Nanobody design against Cmr5

The target is the CRISPR type III-B/RAMP module-associated protein Cmr5 from Pseudomonadota.

Target sequence: MTTQNLPTMDQERARFALARIEAISKKDAVIQAEVRRYINGLPALIHMNGLGQAMAFYRSKSKGDDKKETSHKLIYDILGLWLCGKDSKGRIFSSSNDLLAAITQSDMQHYMAAQNEAQAVLEWLKKFAVALLATEEAKHE

Starting nanobody, numbered sequentially rather than by an antibody scheme: DVQLQASGGGSVQAGGSLRLSCVASQNIEDMIFVGWYRQVPGSQRERVALILGGDKFYAGSVEGRFTISRDNAKNSIYLQMNNLKPEDSAVYYCRATSKKPYWGQGTQVTVSS

Backbone model:
Amino acid sequence: MTTQNLPTMDQERARFALARIEAISKKDAVIQAEVRRYINGLPALIHMNGLGQAMAFYRSKSKGDDKKETSHKLIYDILGLWLCGKDSKGRIFSSSNDLLAAITQSDMQHYMAAQNEAQAVLEWLKKFAVALLATEEAKHE
Amino acid sequence: DVQLQASGGGSVQAGGSLRLSCVASQNIEDMIFVGWYRQVPGSQRERVALILGGDKFYAGSVEGRFTISRDNAKNSIYLQMNNLKPEDSAVYYCRATSKKPYWGQGTQVTVSS
């Protein structure tokens, strides 16, 4: 018999991912298409280079105007919210709300847990991005 | 193009039930994603329920009261709405997505206290 009153971790990931992608689906089509593309590539980037290097790359691409939202910044902030947010069900880091800062202060055990958790939540983010976000063709409308 | 025809709306007293239906003109099996949204005048459409793969997702305000289902043989998507509240009053739209989203025309649900 399943315990219907308590969501699993995977259900919590899916609920979080859906809420984040629905918010992005309300932005302009260029942003949607970029986020869709970048999310689809991010798991491989993490696998090949590790979470720290992948997030440093994303943060470097988020430089510039704080008032300007970019597709890399949106994704960086989503993972930061999941891994560092005080109310997040996926919280791994309590040392900082900034993901890269938290990673650089972490021990190996927390770092590896965060990398595994990022991959797990990214599976749901990818599924919803494909289902809900505009493609390259749609950004010409 | 896929056409979606929504039906089953109407007026009901609080605590009542309604079942919404949405019939697709083409094979619904090919849809990645099916769902129900609702809209109150002056607001954006909001998700009520969706099916993605084998998983169902509900808005918190309807969880435990509404049930989404699909019947591929009948090319239909359903929303069973129980214990209706006045705040559930809205136009309900079905949605199915493959390469692009397809929307039904909407069916009005009015719940009186």

All structures and outcomes here are computed predictions rather than measurements, and real binding may differ.

1. The edits are F33I in CDR1, L52P in CDR2 and R95E in CDR3. Against the parent sequence, here the starting nanobody, this variant loses on predicted affinity. In the parent, F33 rests on target A131 and L132, which R95 grazes, and L52 lies against target K127 and F128. The variant has no reliable placement on the target. It combines a lost ring, a backbone-constraining proline and a charge reversal, so no single edit can be blamed. None is kept.

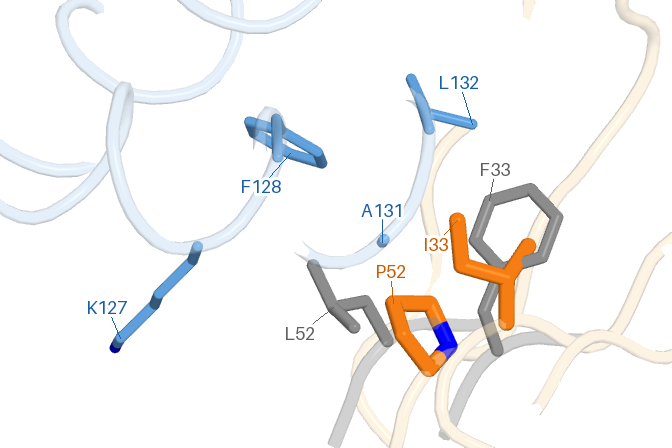
F33I and L52P laid onto the parent's pose, with old side chains gray, new ones orange and target K127, F128, A131 and L132 blue. Here and below, any dashes link polar atoms that lie close in one sampled model; a bond that most other predictions lack is treated as absent in the text.

2. Applied to the parent sequence, L52D in CDR2 is predicted to be detrimental to binding. Leucine meets target K127 and F128, whereas the aspartate variant cannot be positioned with confidence. A short, charged side chain is probably a poor partner for the F128 ring, even with a lysine nearby. L52 stays.

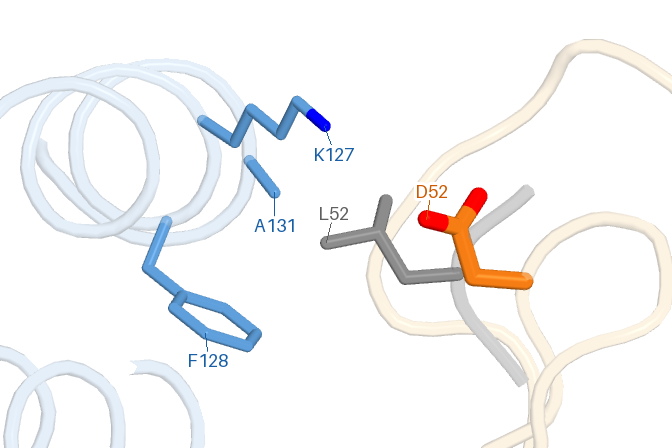
L52D laid onto the parent's pose, beside target K127, F128 and A131.

3. T97I in CDR3 is likely to weaken binding relative to the parent sequence. T97 only brushes target A131, and the variant's pose is too uncertain to assign new contacts. Isoleucine removes a hydroxyl and adds bulk, so limited room is one possibility, but so faint a contact does not explain the loss. The edit is dropped.

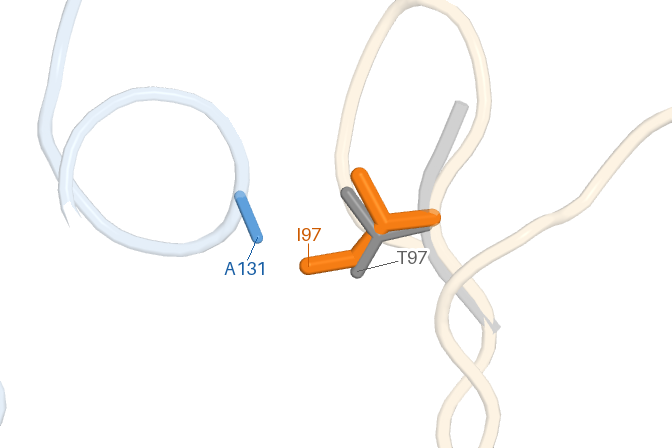
T97I superimposed on the parent's pose, near target A131.

4. It seems from the prediction that G53E in CDR2, placed in the parent sequence, is favorable to binding. Glycine makes no consistent target contact, while glutamate lies along target K127 and forms a salt bridge with it. This new charge pair plausibly accounts for the gain, even though binder R47, in the framework, stops packing against target E22. G53E is carried forward.

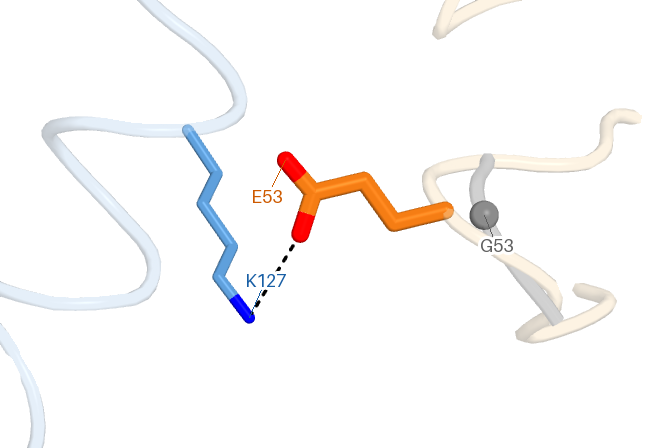
G53E with target K127.

5. Against the parent sequence, the D55E variant roughly ties on predicted affinity. Both acids at this CDR2 position lean on target W124, and binder R47 regains its packing with target E22. The extra methylene changes neither the charge nor the partner, which may be why it matters little. D55 stays.

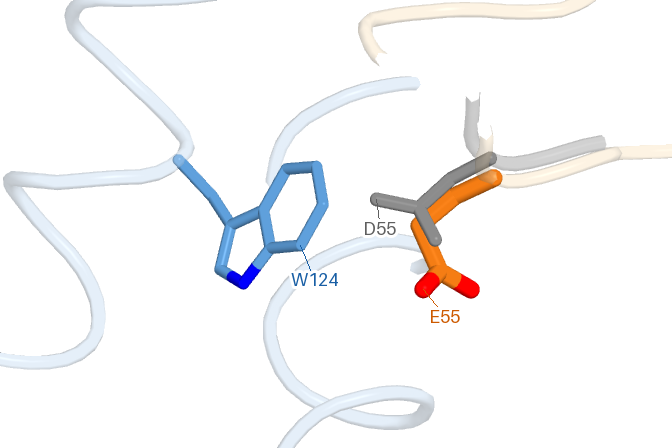
D55E beside target W124.

6. Applied to the parent sequence, L50F in CDR2 is predicted to be strongly detrimental to binding. L50 sits against target L18, and no dependable pose emerges with phenylalanine. Both side chains are hydrophobic, so the likely difficulty is shape: a broad, rigid ring may not fit where leucine does. The edit is discarded.

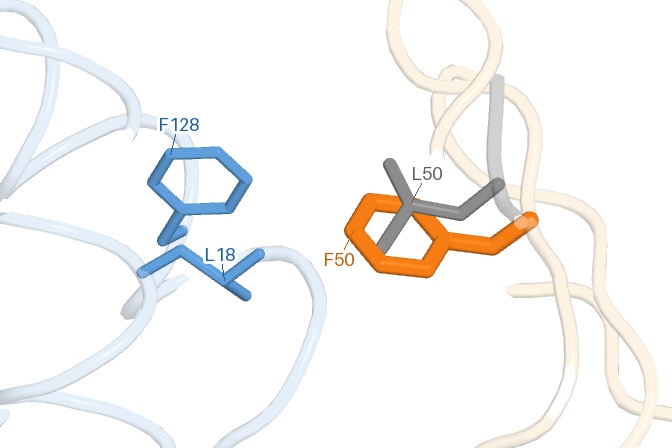
L50F with target L18 and F128.

7. K99L in CDR3 is likely, relative to the parent sequence, to impair binding. Lysine makes marginal contact with target T135, and leucine finds no consistent partner. An exposed position may suit a charged side chain better than a nonpolar one, although the contacts offer no clear explanation. K99 stays.

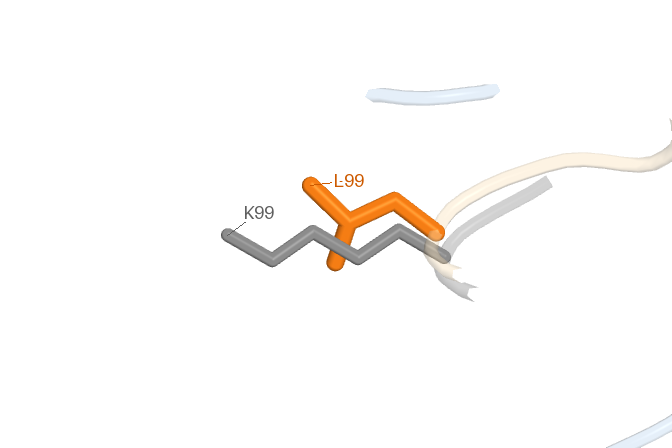
K99L, with no target residue close enough to be drawn.

8. In the model, F33L in CDR1 appears highly favorable to binding when placed in the parent sequence. Leucine touches the same target residues as phenylalanine, A131 and L132. Elsewhere, binder R47 packs against target E22 again, binder Q44 in the framework loses its hydrogen bond to target K26, and binder L50 loses its packing with target L18. These contacts do not readily explain so large a gain, though the smaller side chain may seat better on the target helix. F33L joins G53E in the parent sequence.

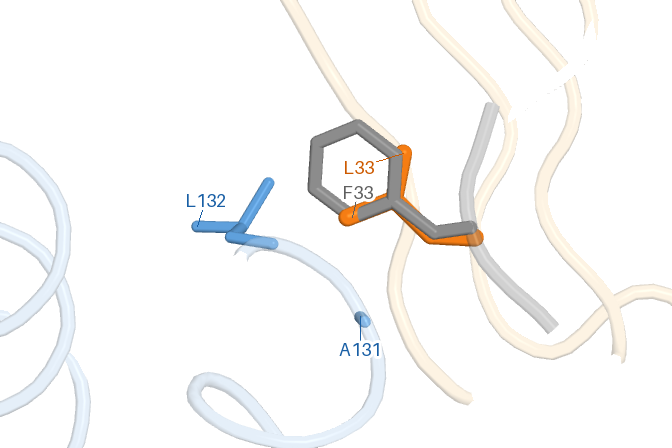
F33L against target A131 and L132.

9. The edits are L52F and D55F in CDR2, with R95N in CDR3. Against the parent sequence, the variant loses on computed affinity. L52 contacts target W124 and F128, and F52 extends this to K127 and A131. D55 skims target W124, whereas F55 settles against both W124 and Q11. Binder L50 also recovers target L18. However, R95 donates a hydrogen bond to the backbone of target A131, and the shorter N95 holds no lasting contact. That loss may outweigh the added packing, but this trial cannot separate the edits. All are dropped.

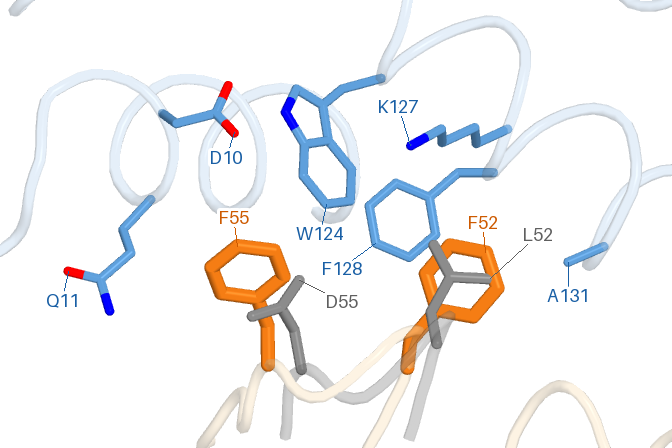
L52F and D55F among target Q11, W124, K127, F128 and A131.

10. Applied alone to the parent sequence, L52F is predicted to be about neutral for binding. The ring again adds target K127 and A131 to leucine's partners, W124 and F128, and binder L50 again meets target L18. Wider contact thus brings no evident benefit. The loss in trial 9 probably comes from D55F, R95N or the edits in combination. L52 stays.

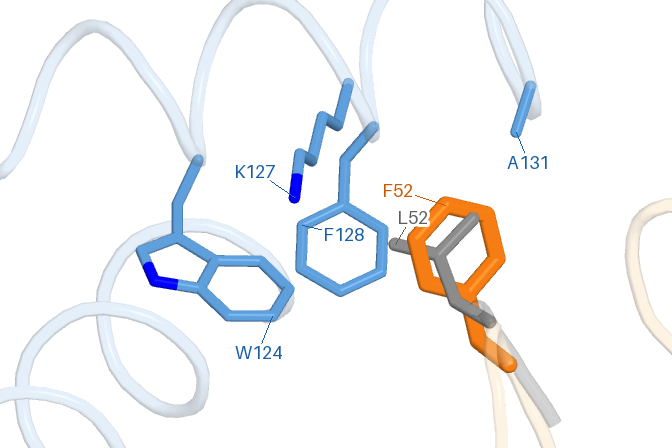
L52F with target W124, K127, F128 and A131.

11. I32M in CDR1 is likely neutral for binding relative to the parent sequence. Isoleucine lightly touches target V130 and A131, and the longer methionine packs against both. Meanwhile, binder L52 loses contact with target W124, so the changes in nonpolar contact may cancel. The edit is not kept.

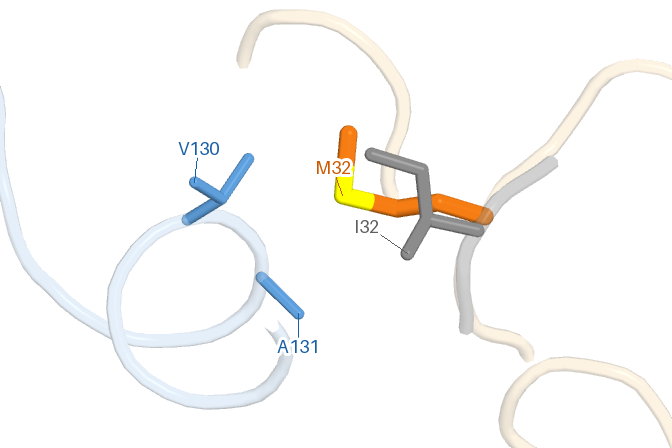
I32M beside target V130 and A131.

12. It seems that L52M, placed in the parent sequence, is inconsequential for modelled binding. Leucine lies on target W124 and F128, and methionine on K127 and F128. Leucine, phenylalanine and methionine all reach F128 and fare alike, while aspartate fares worse, suggesting that this CDR2 position needs hydrophobic character more than an exact shape. The parent is unchanged.

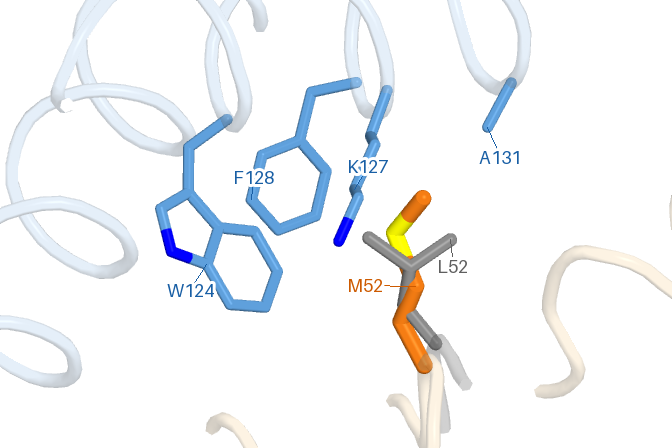
L52M with target W124, K127, F128 and A131.

13. The edits are D55M in CDR2, with T97V and S98R in CDR3. Against the parent sequence, the variant wins on predicted affinity. Where D55 just reaches target W124, M55 packs against it and Q11. V97 keeps threonine's contact with target A131 and, unlike the isoleucine of trial 3, is close to threonine in size. Neither S98 nor R98 engages the target consistently. Binder I32, E53 and F57 gain packing with target V130, W124 and R15, respectively. A flexible, nonpolar methionine plausibly suits the tryptophan surface, but no edit is tested alone, so the credit belongs to the set. All three are carried forward.

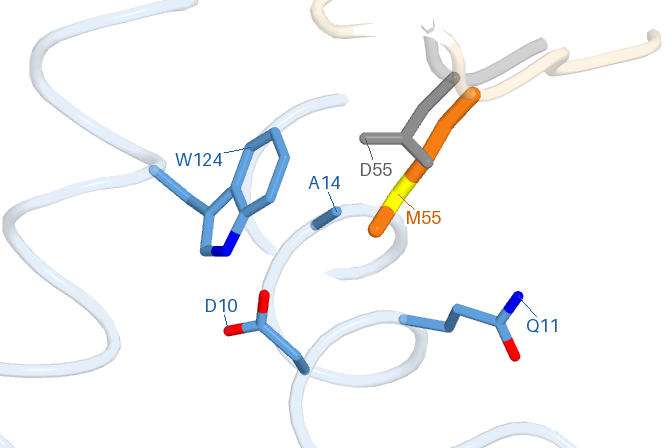
D55M among target D10, Q11, A14 and W124.

14. Applied together to the parent sequence, I32L and L33H in CDR1 and F57I in CDR2 are predicted to be severely detrimental to binding. In the parent, I32 covers target V130 and A131, L33 covers target A131 and L132, and F57 spans target A14, R15, L18 and F128. The variant yields no trustworthy pose. A polar histidine on a nonpolar patch, or removal of the ring linking two helical segments of the target, could be responsible, and I32L cannot be excluded. None is kept.

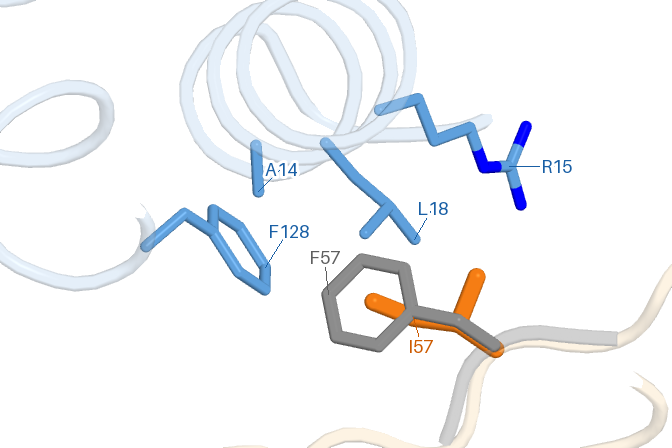
F57I laid onto the parent's pose, with target A14, R15, L18 and F128.

15. L33W in CDR1 is likely to weaken binding greatly relative to the parent sequence. Leucine fits against target A131 and L132, while the tryptophan variant cannot be placed reliably. Since leucine also far outperforms phenylalanine, this site probably accommodates aromatic bulk poorly. L33 stays.

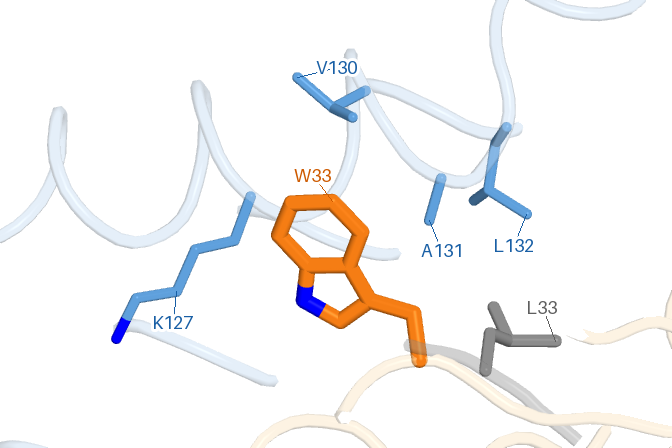
L33W near target K127, V130, A131 and L132.

The best design overall comes from trial 13 and carries F33L, G53E, D55M, T97V and S98R. It is predicted to bind far better than the starting nanobody, and its interface is modelled with confidence.

Final sequence: DVQLQASGGGSVQAGGSLRLSCVASQNIEDMILVGWYRQVPGSQRERVALILEGMKFYAGSVEGRFTISRDNAKNSIYLQMNNLKPEDSAVYYCRAVRKKPYWGQGTQVTVSS

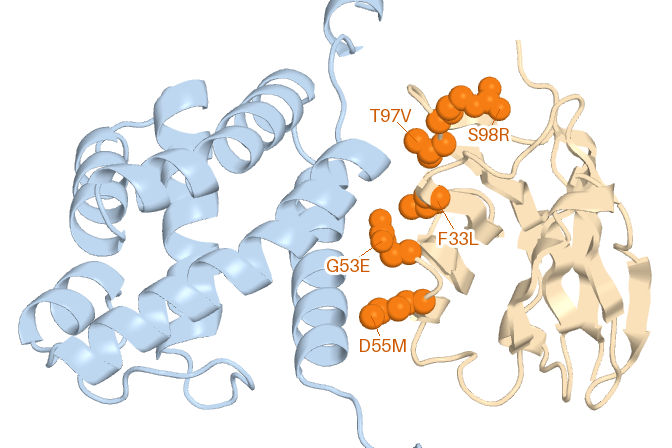
The whole final complex, with the target pale blue, the binder pale orange and side chains that differ from the start as orange spheres.

The predictions favor a binder that covers this helical face of Cmr5 with mostly nonpolar side chains of suitable size. In CDR1, leucine at 33 on target A131 and L132 is the clearest preference, with isoleucine or methionine at 32 beside target V130. In CDR2, they favor leucine at 50 against target L18 and a hydrophobic residue at 52 against target F128. Binder F57 spans target A14, R15, L18 and F128, although its contribution is never isolated. Two salt bridges accompany this packing, from the introduced E53 to target K127 and from the unedited framework R47 to target E22. Binder M55, on target Q11 and W124, and V97, on target A131, are favored as a set with R98.

The predictions argue against aromatic rings at binder positions 33 and 50, aspartate at 52, isoleucine at 97 and leucine at 99. Keeping R95 is prudent, though both variants that replace it carry other edits too. Adding contacts does not by itself improve predicted binding, and the fit of each side chain appears to matter more.